The target is the bacterial exodeoxyribonuclease 7 small subunit.

Target sequence: MSKEISSLSYEQARDELQEVVQQLEQQNVSLESSMALWERGEALAKHCEEWLSGARKKLDKASKERQTK

Starting binder: SEEEILKPLKEFKKLMRELIKTFKLEAEVDDDEDSSEEDKAAILKLAKAAIKKLLKASLSIRKAIMDQFGDSDSDDDDDKKDD

Computed backbone of the complex, before any changes:
Amino acid sequence: MSKEISSLSYEQARDELQEVVQQLEQQNVSLESSMALWERGEALAKHCEEWLSGARKKLDKASKERQTK
Amino acid sequence: SEEEILKPLKEFKKLMRELIKTFKLEAEVDDDEDSSEEDKAAILKLAKAAIKKLLKASLSIRKAIMDQFGDSDSDDDDDKKDD
């Protein structure tokens, strides 16, 4: 349990997703391992989505406040 | 059966590869001074859309697991997410 997903930065979550993809692409992945990788990939993706929703919200707010009017 | 889970897992893997491509574009734009804030926002929106597709495919895997391991003939009413 070296890294809890909730404590990962966005960049760290992206890196972990890349590792999950590499493991899922292996030819001899068992069903059990595939399901574990899927669960980790899903959790990482949710973490990334939450970060992106925050970043999108900041961008929308900044754009609205920067209107010349 | 295992194939009912493995088949949507292949779709999930494909969508994860698409998401990784979006992340690589995001990193390139973040490094490029000529990129506008609108370009960065567009790429972040693409990444979010790719994640939404991925999570939707993940629901298919979850349903396949529930169908295979659970007594699921009448539990589909949890799919009321069409709200």
């Amino acid at each position: 349990m070296s890294k809890e997903i909730s404590s990962l930065s966005y960049e760290q979550a992206r890196d972990e997703l890349q590792e999950v993809v590499q493991q899922l692409e292996q030819q001899n992945v068992s069903l059990e391992s595939s399901m574990a990788l899927w669960e980790r990939g899903e959790a990482l993706a949710k973490h990334c989505e939450e970060w992106l929703s925050g970043a999108r919200k900041k961008l929308d707010k900044a754009s609205k406040e920067r209107q010349t009017k | 059966s295992e194939e009912e889970i493995l088949k949507p897992l292949k779709e999930f893997k494909k969508l994860m590869r698409e998401l990784i491509k979006t992340f690589k574009l995001e990193a390139e734009v973040d490094d490029d001074e000529d990129s506008s804030e609108e370009d960065k926002a567009a790429i972040l929106k693409l990444a979010k859309a790719a994640i939404k597709k991925l999570l939707k495919a993940s629901l298919s895997i979850r349903k396949a697991i529930m169908d295979q391991f659970g007594d699921s003939d009448s539990d589909d009413d949890d799919d009321k997410k069409d709200d």

Every structure and binding change described here is a computational prediction, not an observation.

Q: Binder I51 rests against target A45, C48 and E49, while binder A41 has no lasting contact. How do the mutations A41→D and I51→T affect the bound state?

A: It is predicted to be destabilised, so the starting binder remains the parent sequence. T51 keeps only target E49, and D41 finds no partner. Threonine may be too small and polar for this patch.

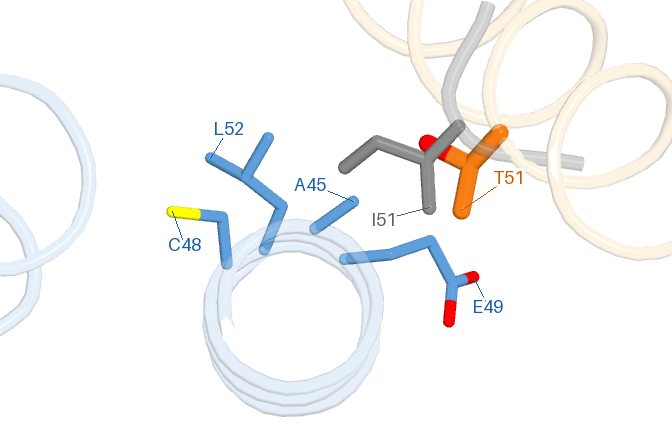
I51→T near target A45, C48 and E49, with the old side chain gray, the new one orange and target residues blue. In every panel, a dashed line is a polar contact in that particular model; the description keeps to bonds found in a majority of the models.

Q: Would A41→F with L44→M help or hurt the interaction? A41 is unengaged, and L44 touches target L52.

A: Neither, really, in the prediction, and the parent stays. M44 keeps target L52 and F41 reaches target R56, without evident benefit.

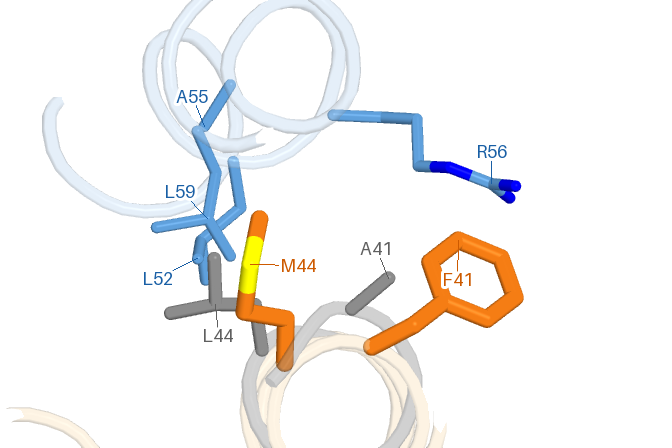
L44→M and A41→F near target L52 and R56, with the old binder laid onto the new pose.

Q: E37 has no stable partner, and I61 lies against target W38. Would a candidate with E37→I and I61→V outcompete the parent?

A: Yes, it is predicted to, and it becomes the parent sequence. V61 retains target W38, while I37 meets target L59 and S63. Extending the nonpolar contact plausibly helps, though neither mutation is tested alone.

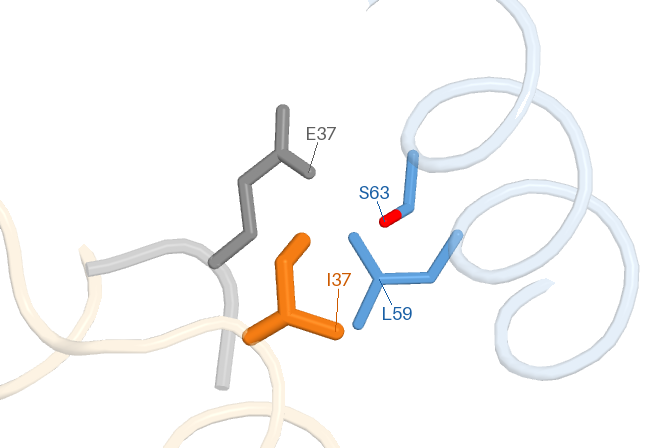
E37→I near target L59 and S63.

Q: E26 hydrogen-bonds to target Y10 and pairs with target R14, while A27 is free. What do E26→Q and A27→R do to the bound state?

A: The model leaves it essentially unaltered, and neither is kept. Q26 preserves the hydrogen bond but loses the salt bridge, and R27 sits near the like-charged target R14. That salt bridge seems dispensable.

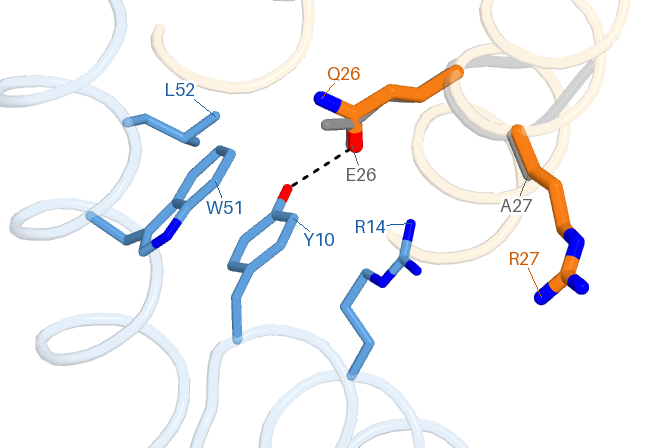
E26→Q and A27→R near target Y10 and R14.

Q: Would F12→L, E26→F and F69→M help or hurt? F12 contacts target L24 and W38, E26 holds target Y10 and R14, and F69 touches target M35.

A: They are predicted to hurt greatly and are discarded. The model cannot place this candidate reliably, so no contacts can explain the result.

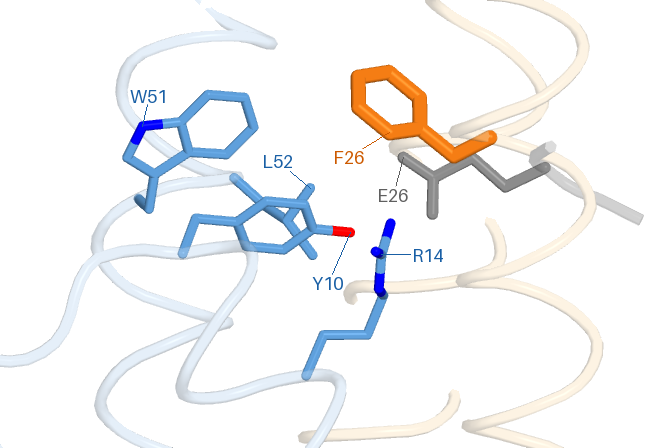
E26→F near target Y10 and R14.

Q: F23 nestles among target Y10, R14, L17 and C48, and I65 meets target M35 and W38. Would F23→Y with I65→L outcompete the parent?

A: No, it is expected to lose, and the parent stays. L65 keeps its partners, but Y23 loses target C48 and binder F69 leaves target M35. The added hydroxyl may suit this largely nonpolar site poorly.

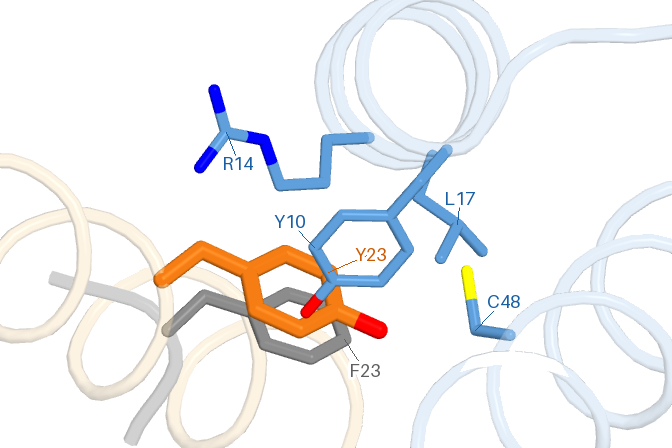
F23→Y among target Y10, R14, L17 and C48.

Q: K52 grazes target E49, L54 grazes target A45, and L55 leans on target E42 and K46. How do K52→I, L54→K and L55→Y affect the bound state?

A: It is strongly destabilised in the prediction, and the candidate is dropped. No dependable binding arrangement emerges, leaving the cause open.

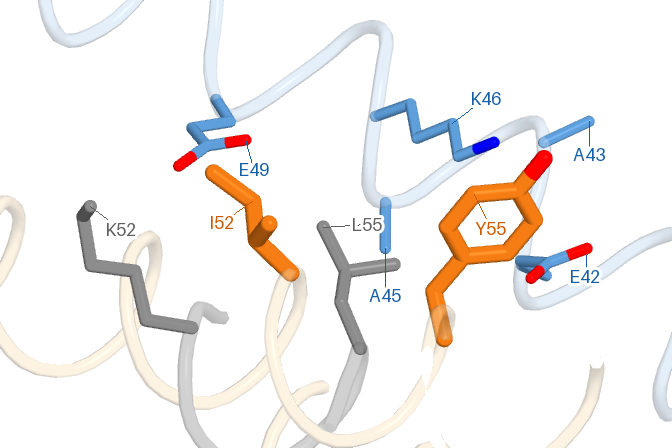
L55→Y and K52→I near target E42, K46 and E49, with the variant laid onto the earlier design's pose.

Q: With F12 against target L24 and W38, and E26 engaging target Y10 and R14, would F12→Y and E26→P help or hurt?

A: They hurt badly, the model predicts, so the parent stands. Y12 keeps its neighbours and adds hydrogen bonds to the backbone of target W38 and E42, but P26 disengages. Proline may disrupt the binder's first helix, though Y12 could share the blame.

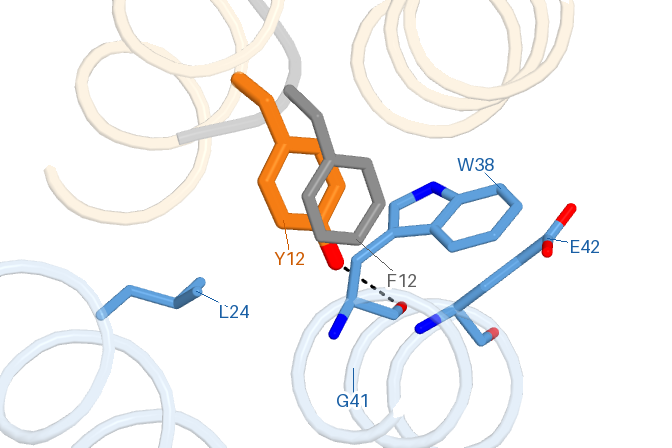
F12→Y among target L24, W38, G41 and E42.

Q: L6 skims target L31, M16 covers target L17, V20 and V21, and A27 is free. Would L6→R, M16→L and A27→R outcompete the parent?

A: Yes, by prediction, and this becomes the parent sequence. R6 lies along target L31 and hydrogen-bonds to the backbone of target V29, while L16 keeps target L17 and V21. R27, though near target R14, forms a salt bridge with target D15. The new polar links may explain the gain.

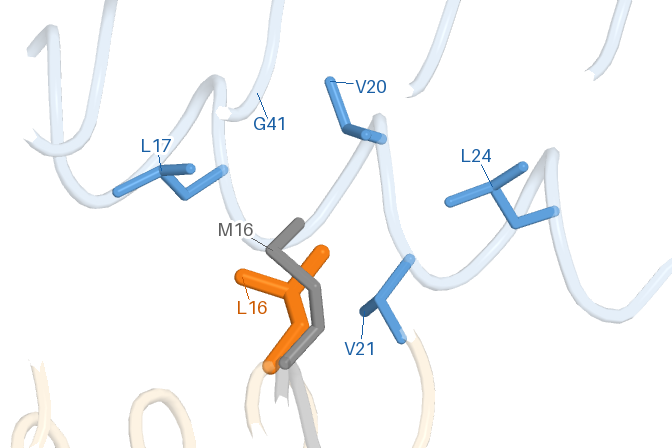
M16→L near target L17, V20 and V21.

Q: K45 lies against target R56, and A47 against target L52. What do K45→D and A47→V do to the bound state?

A: It is predicted to be stabilised, and both enter the parent sequence. D45 forms a salt bridge with target R56, and V47 keeps target L52. Replacing repulsion with attraction probably helps, and the larger valine may too.

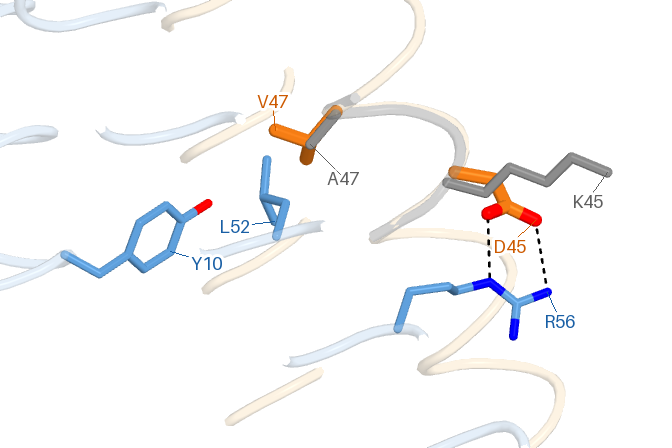
K45→D and A47→V near target R56 and L52.

Q: Would I20→L and D79→L help or hurt? I20 touches target L17 and Q18, while D79 sits in a loop with no regular partner.

A: Neither, by the model's estimate, so the parent is retained. L20 adds target V21, but binder L16 loses target V20, perhaps an even trade. L79 remains unengaged.

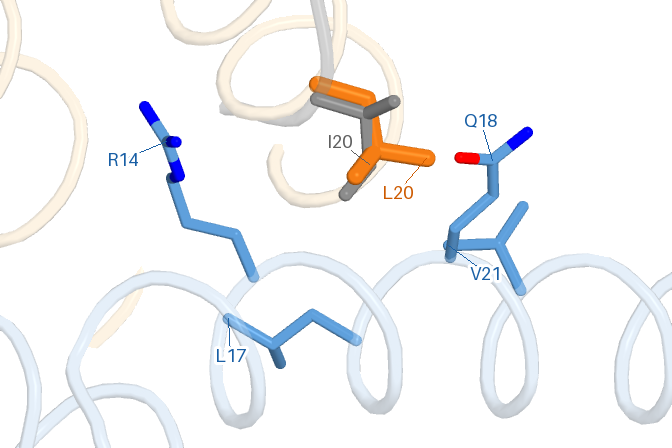
I20→L near target L17, Q18 and V21.

Q: L16 contacts target L17, V20 and V21, and D45 pairs with target R56. Would L16→W with D45→R outcompete the parent?

A: No, it is predicted to lose heavily and is set aside. W16 gives up target V20 for L24 and G41, while R45 faces the positive target R56. Repulsion is a likely cost, and tryptophan's bulk may be another.

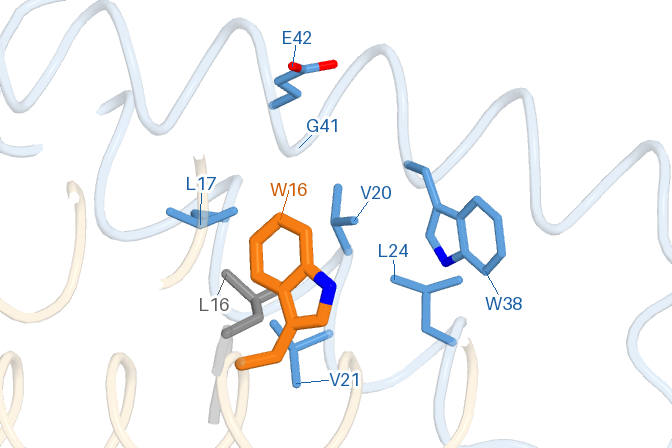
L16→W among target L17, V21, L24 and G41.

Q: L44 spans target L52, A55, R56 and L59, and S58 hydrogen-bonds to target W38 and E42. How do L44→F and S58→N affect the bound state?

A: The model finds it destabilised, and the parent stays. F44 adds target W51, and N58 keeps the hydrogen bonds, so the contacts do not explain the decline.

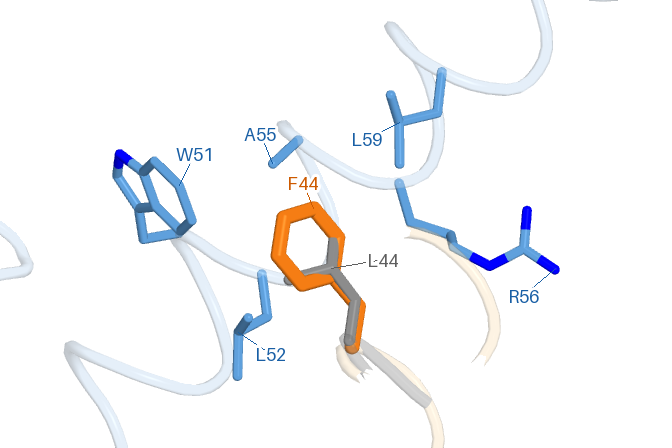
L44→F among target W51, L52, A55, R56 and L59.

Q: F23 touches target Y10, R14 and L17, A41 brushes target R56 and L59, and L44 covers target L52, A55, R56 and L59. Would F23→M, A41→I and L44→I help or hurt?

A: No real change is predicted, and none is adopted. M23 adds target C48 and I41 makes fuller contact, but I44 loses target L59 and binder E26 releases target Y10 and R14. Gains and losses may cancel.

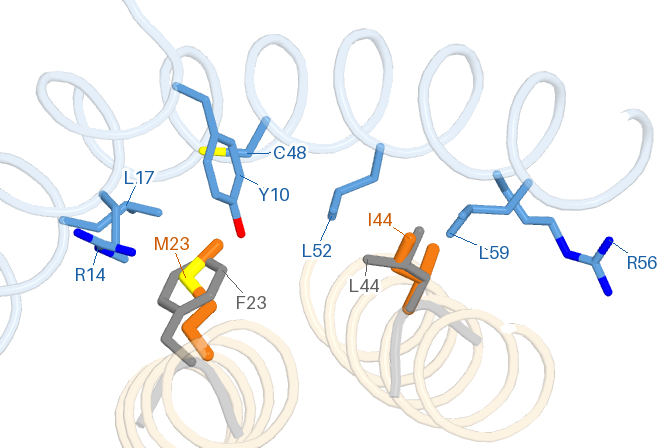
F23→M and L44→I near target Y10, L17, C48 and L52.

Q: K48 hydrogen-bonds to target S53, and L55 rests on target K46. Would K48→A with L55→K outcompete the parent?

A: Plausibly not; they are modelled as evenly matched, and the parent stays. A48 only grazes target L52, while K55 forms a salt bridge with target E49, possibly offsetting the lost hydrogen bond.

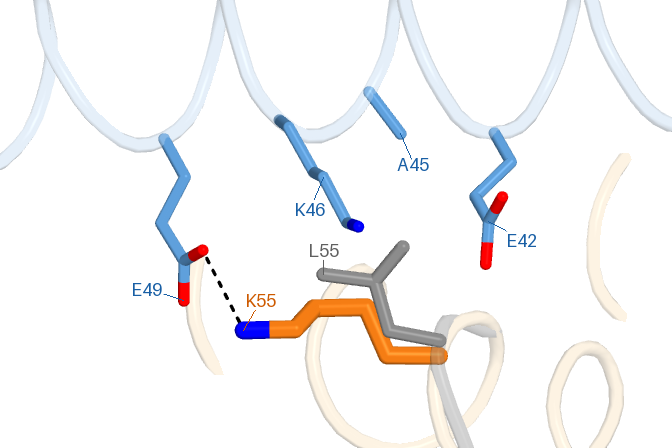
L55→K near target K46 and E49.

Q: R6 engages target V29 and L31, I20 meets target L17 and Q18, and I51 covers target A45, C48 and E49. What do R6→S, I20→Q and I51→R do to the bound state?

A: It is severely destabilised in the model, and all are rejected. No trustworthy complex is obtained. Putting polar groups at nonpolar positions 20 and 51 is one possible cause.

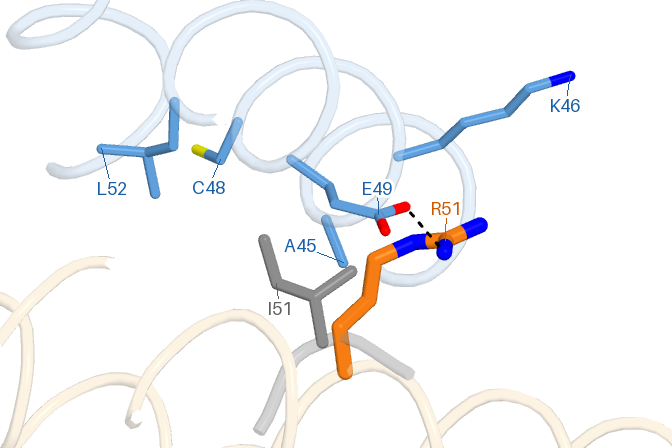
I51→R near target A45, C48 and E49.

Q: Would I5→Y and L16→A help or hurt? I5 touches target L31 and M35, and L16 touches target L17, V20 and V21.

A: They are expected to hurt, so the parent stands. Y5 disengages, A16 hardly reaches target V21, and binder E2 and R6 lose target L31. The first helix appears to shift as its nonpolar contacts go.

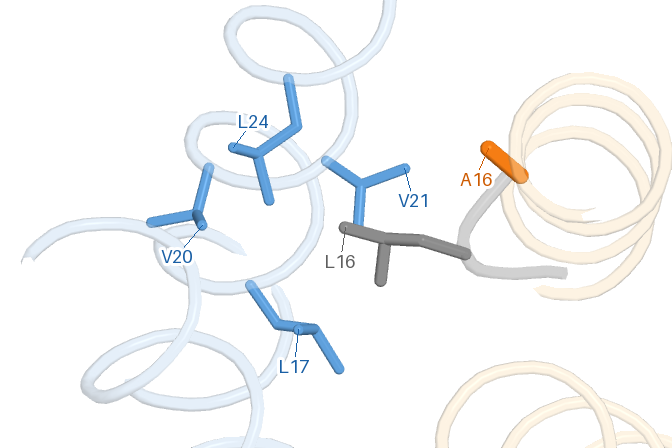
L16→A near target L17, V20 and V21.

Q: A41 lightly touches target R56 and L59, and L44 lies across target L52, A55, R56 and L59. Would A41→G with L44→Y outcompete the parent?

A: Probably not; the prediction has them level, and the parent is kept. G41 remains marginal, and Y44 trades target R56 for W51, suggesting that this site can accommodate a ring.

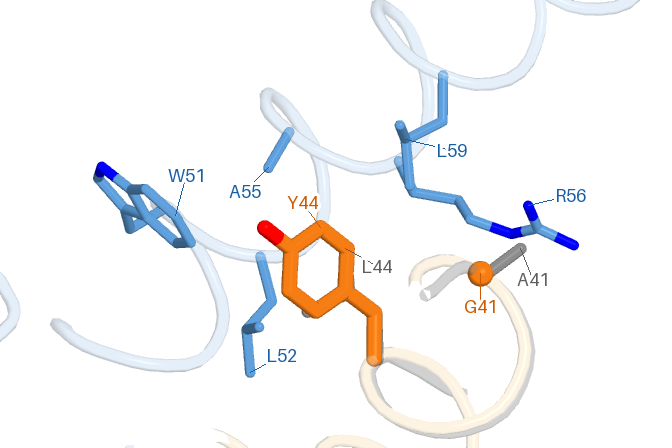
L44→Y and A41→G near target W51, L52, R56 and L59.

Q: Which design comes out best?

A: The one carrying L6→R, M16→L, A27→R, E37→I, K45→D, A47→V and I61→V. It is predicted to bind far better than the starting binder, with a confidently modelled interface.

Final sequence: SEEEIRKPLKEFKKLLRELIKTFKLEREVDDDEDSSIEDKAAILDLVKAAIKKLLKASLSVRKAIMDQFGDSDSDDDDDKKDD

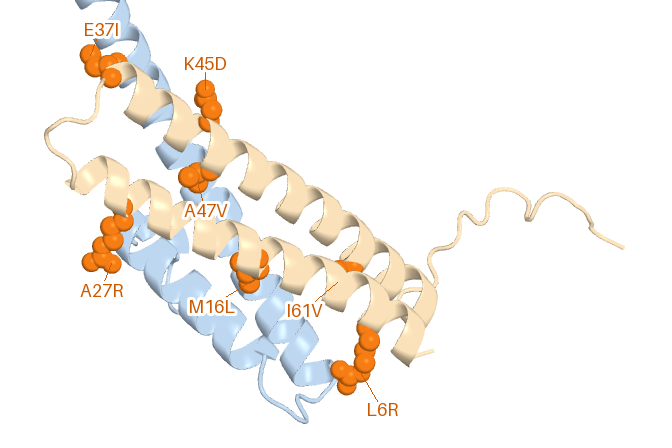
The final complex, with the target pale blue, the binder pale orange and the changed side chains as orange spheres.

Q: What does this target want from a binder?

A: The predictions favor two helices with nonpolar faces, though mutations always came in groups, so individual credit is inferred. On the binder's first helix, that means I5 against target L31 and M35, F12 against target L24 and W38, medium aliphatic residues at 16 and 20 around target L17, and phenylalanine or methionine at 23. On the second, it means I37 near target A62 and S63, V47 against target L52, I51 against target A45 and C48, and V61 and I65 against target W38. Binder positions 41 and 44 tolerate some variety.

Favored polar contacts include binder D45 with target R56, R6 with the backbone of target V29, and S58 with target W38 and E42. The predictions argue against a positive charge at binder position 45, polar residues at 51, very large or small side chains at 16, and proline at 26. Extra contacts alone do not reliably improve predicted binding.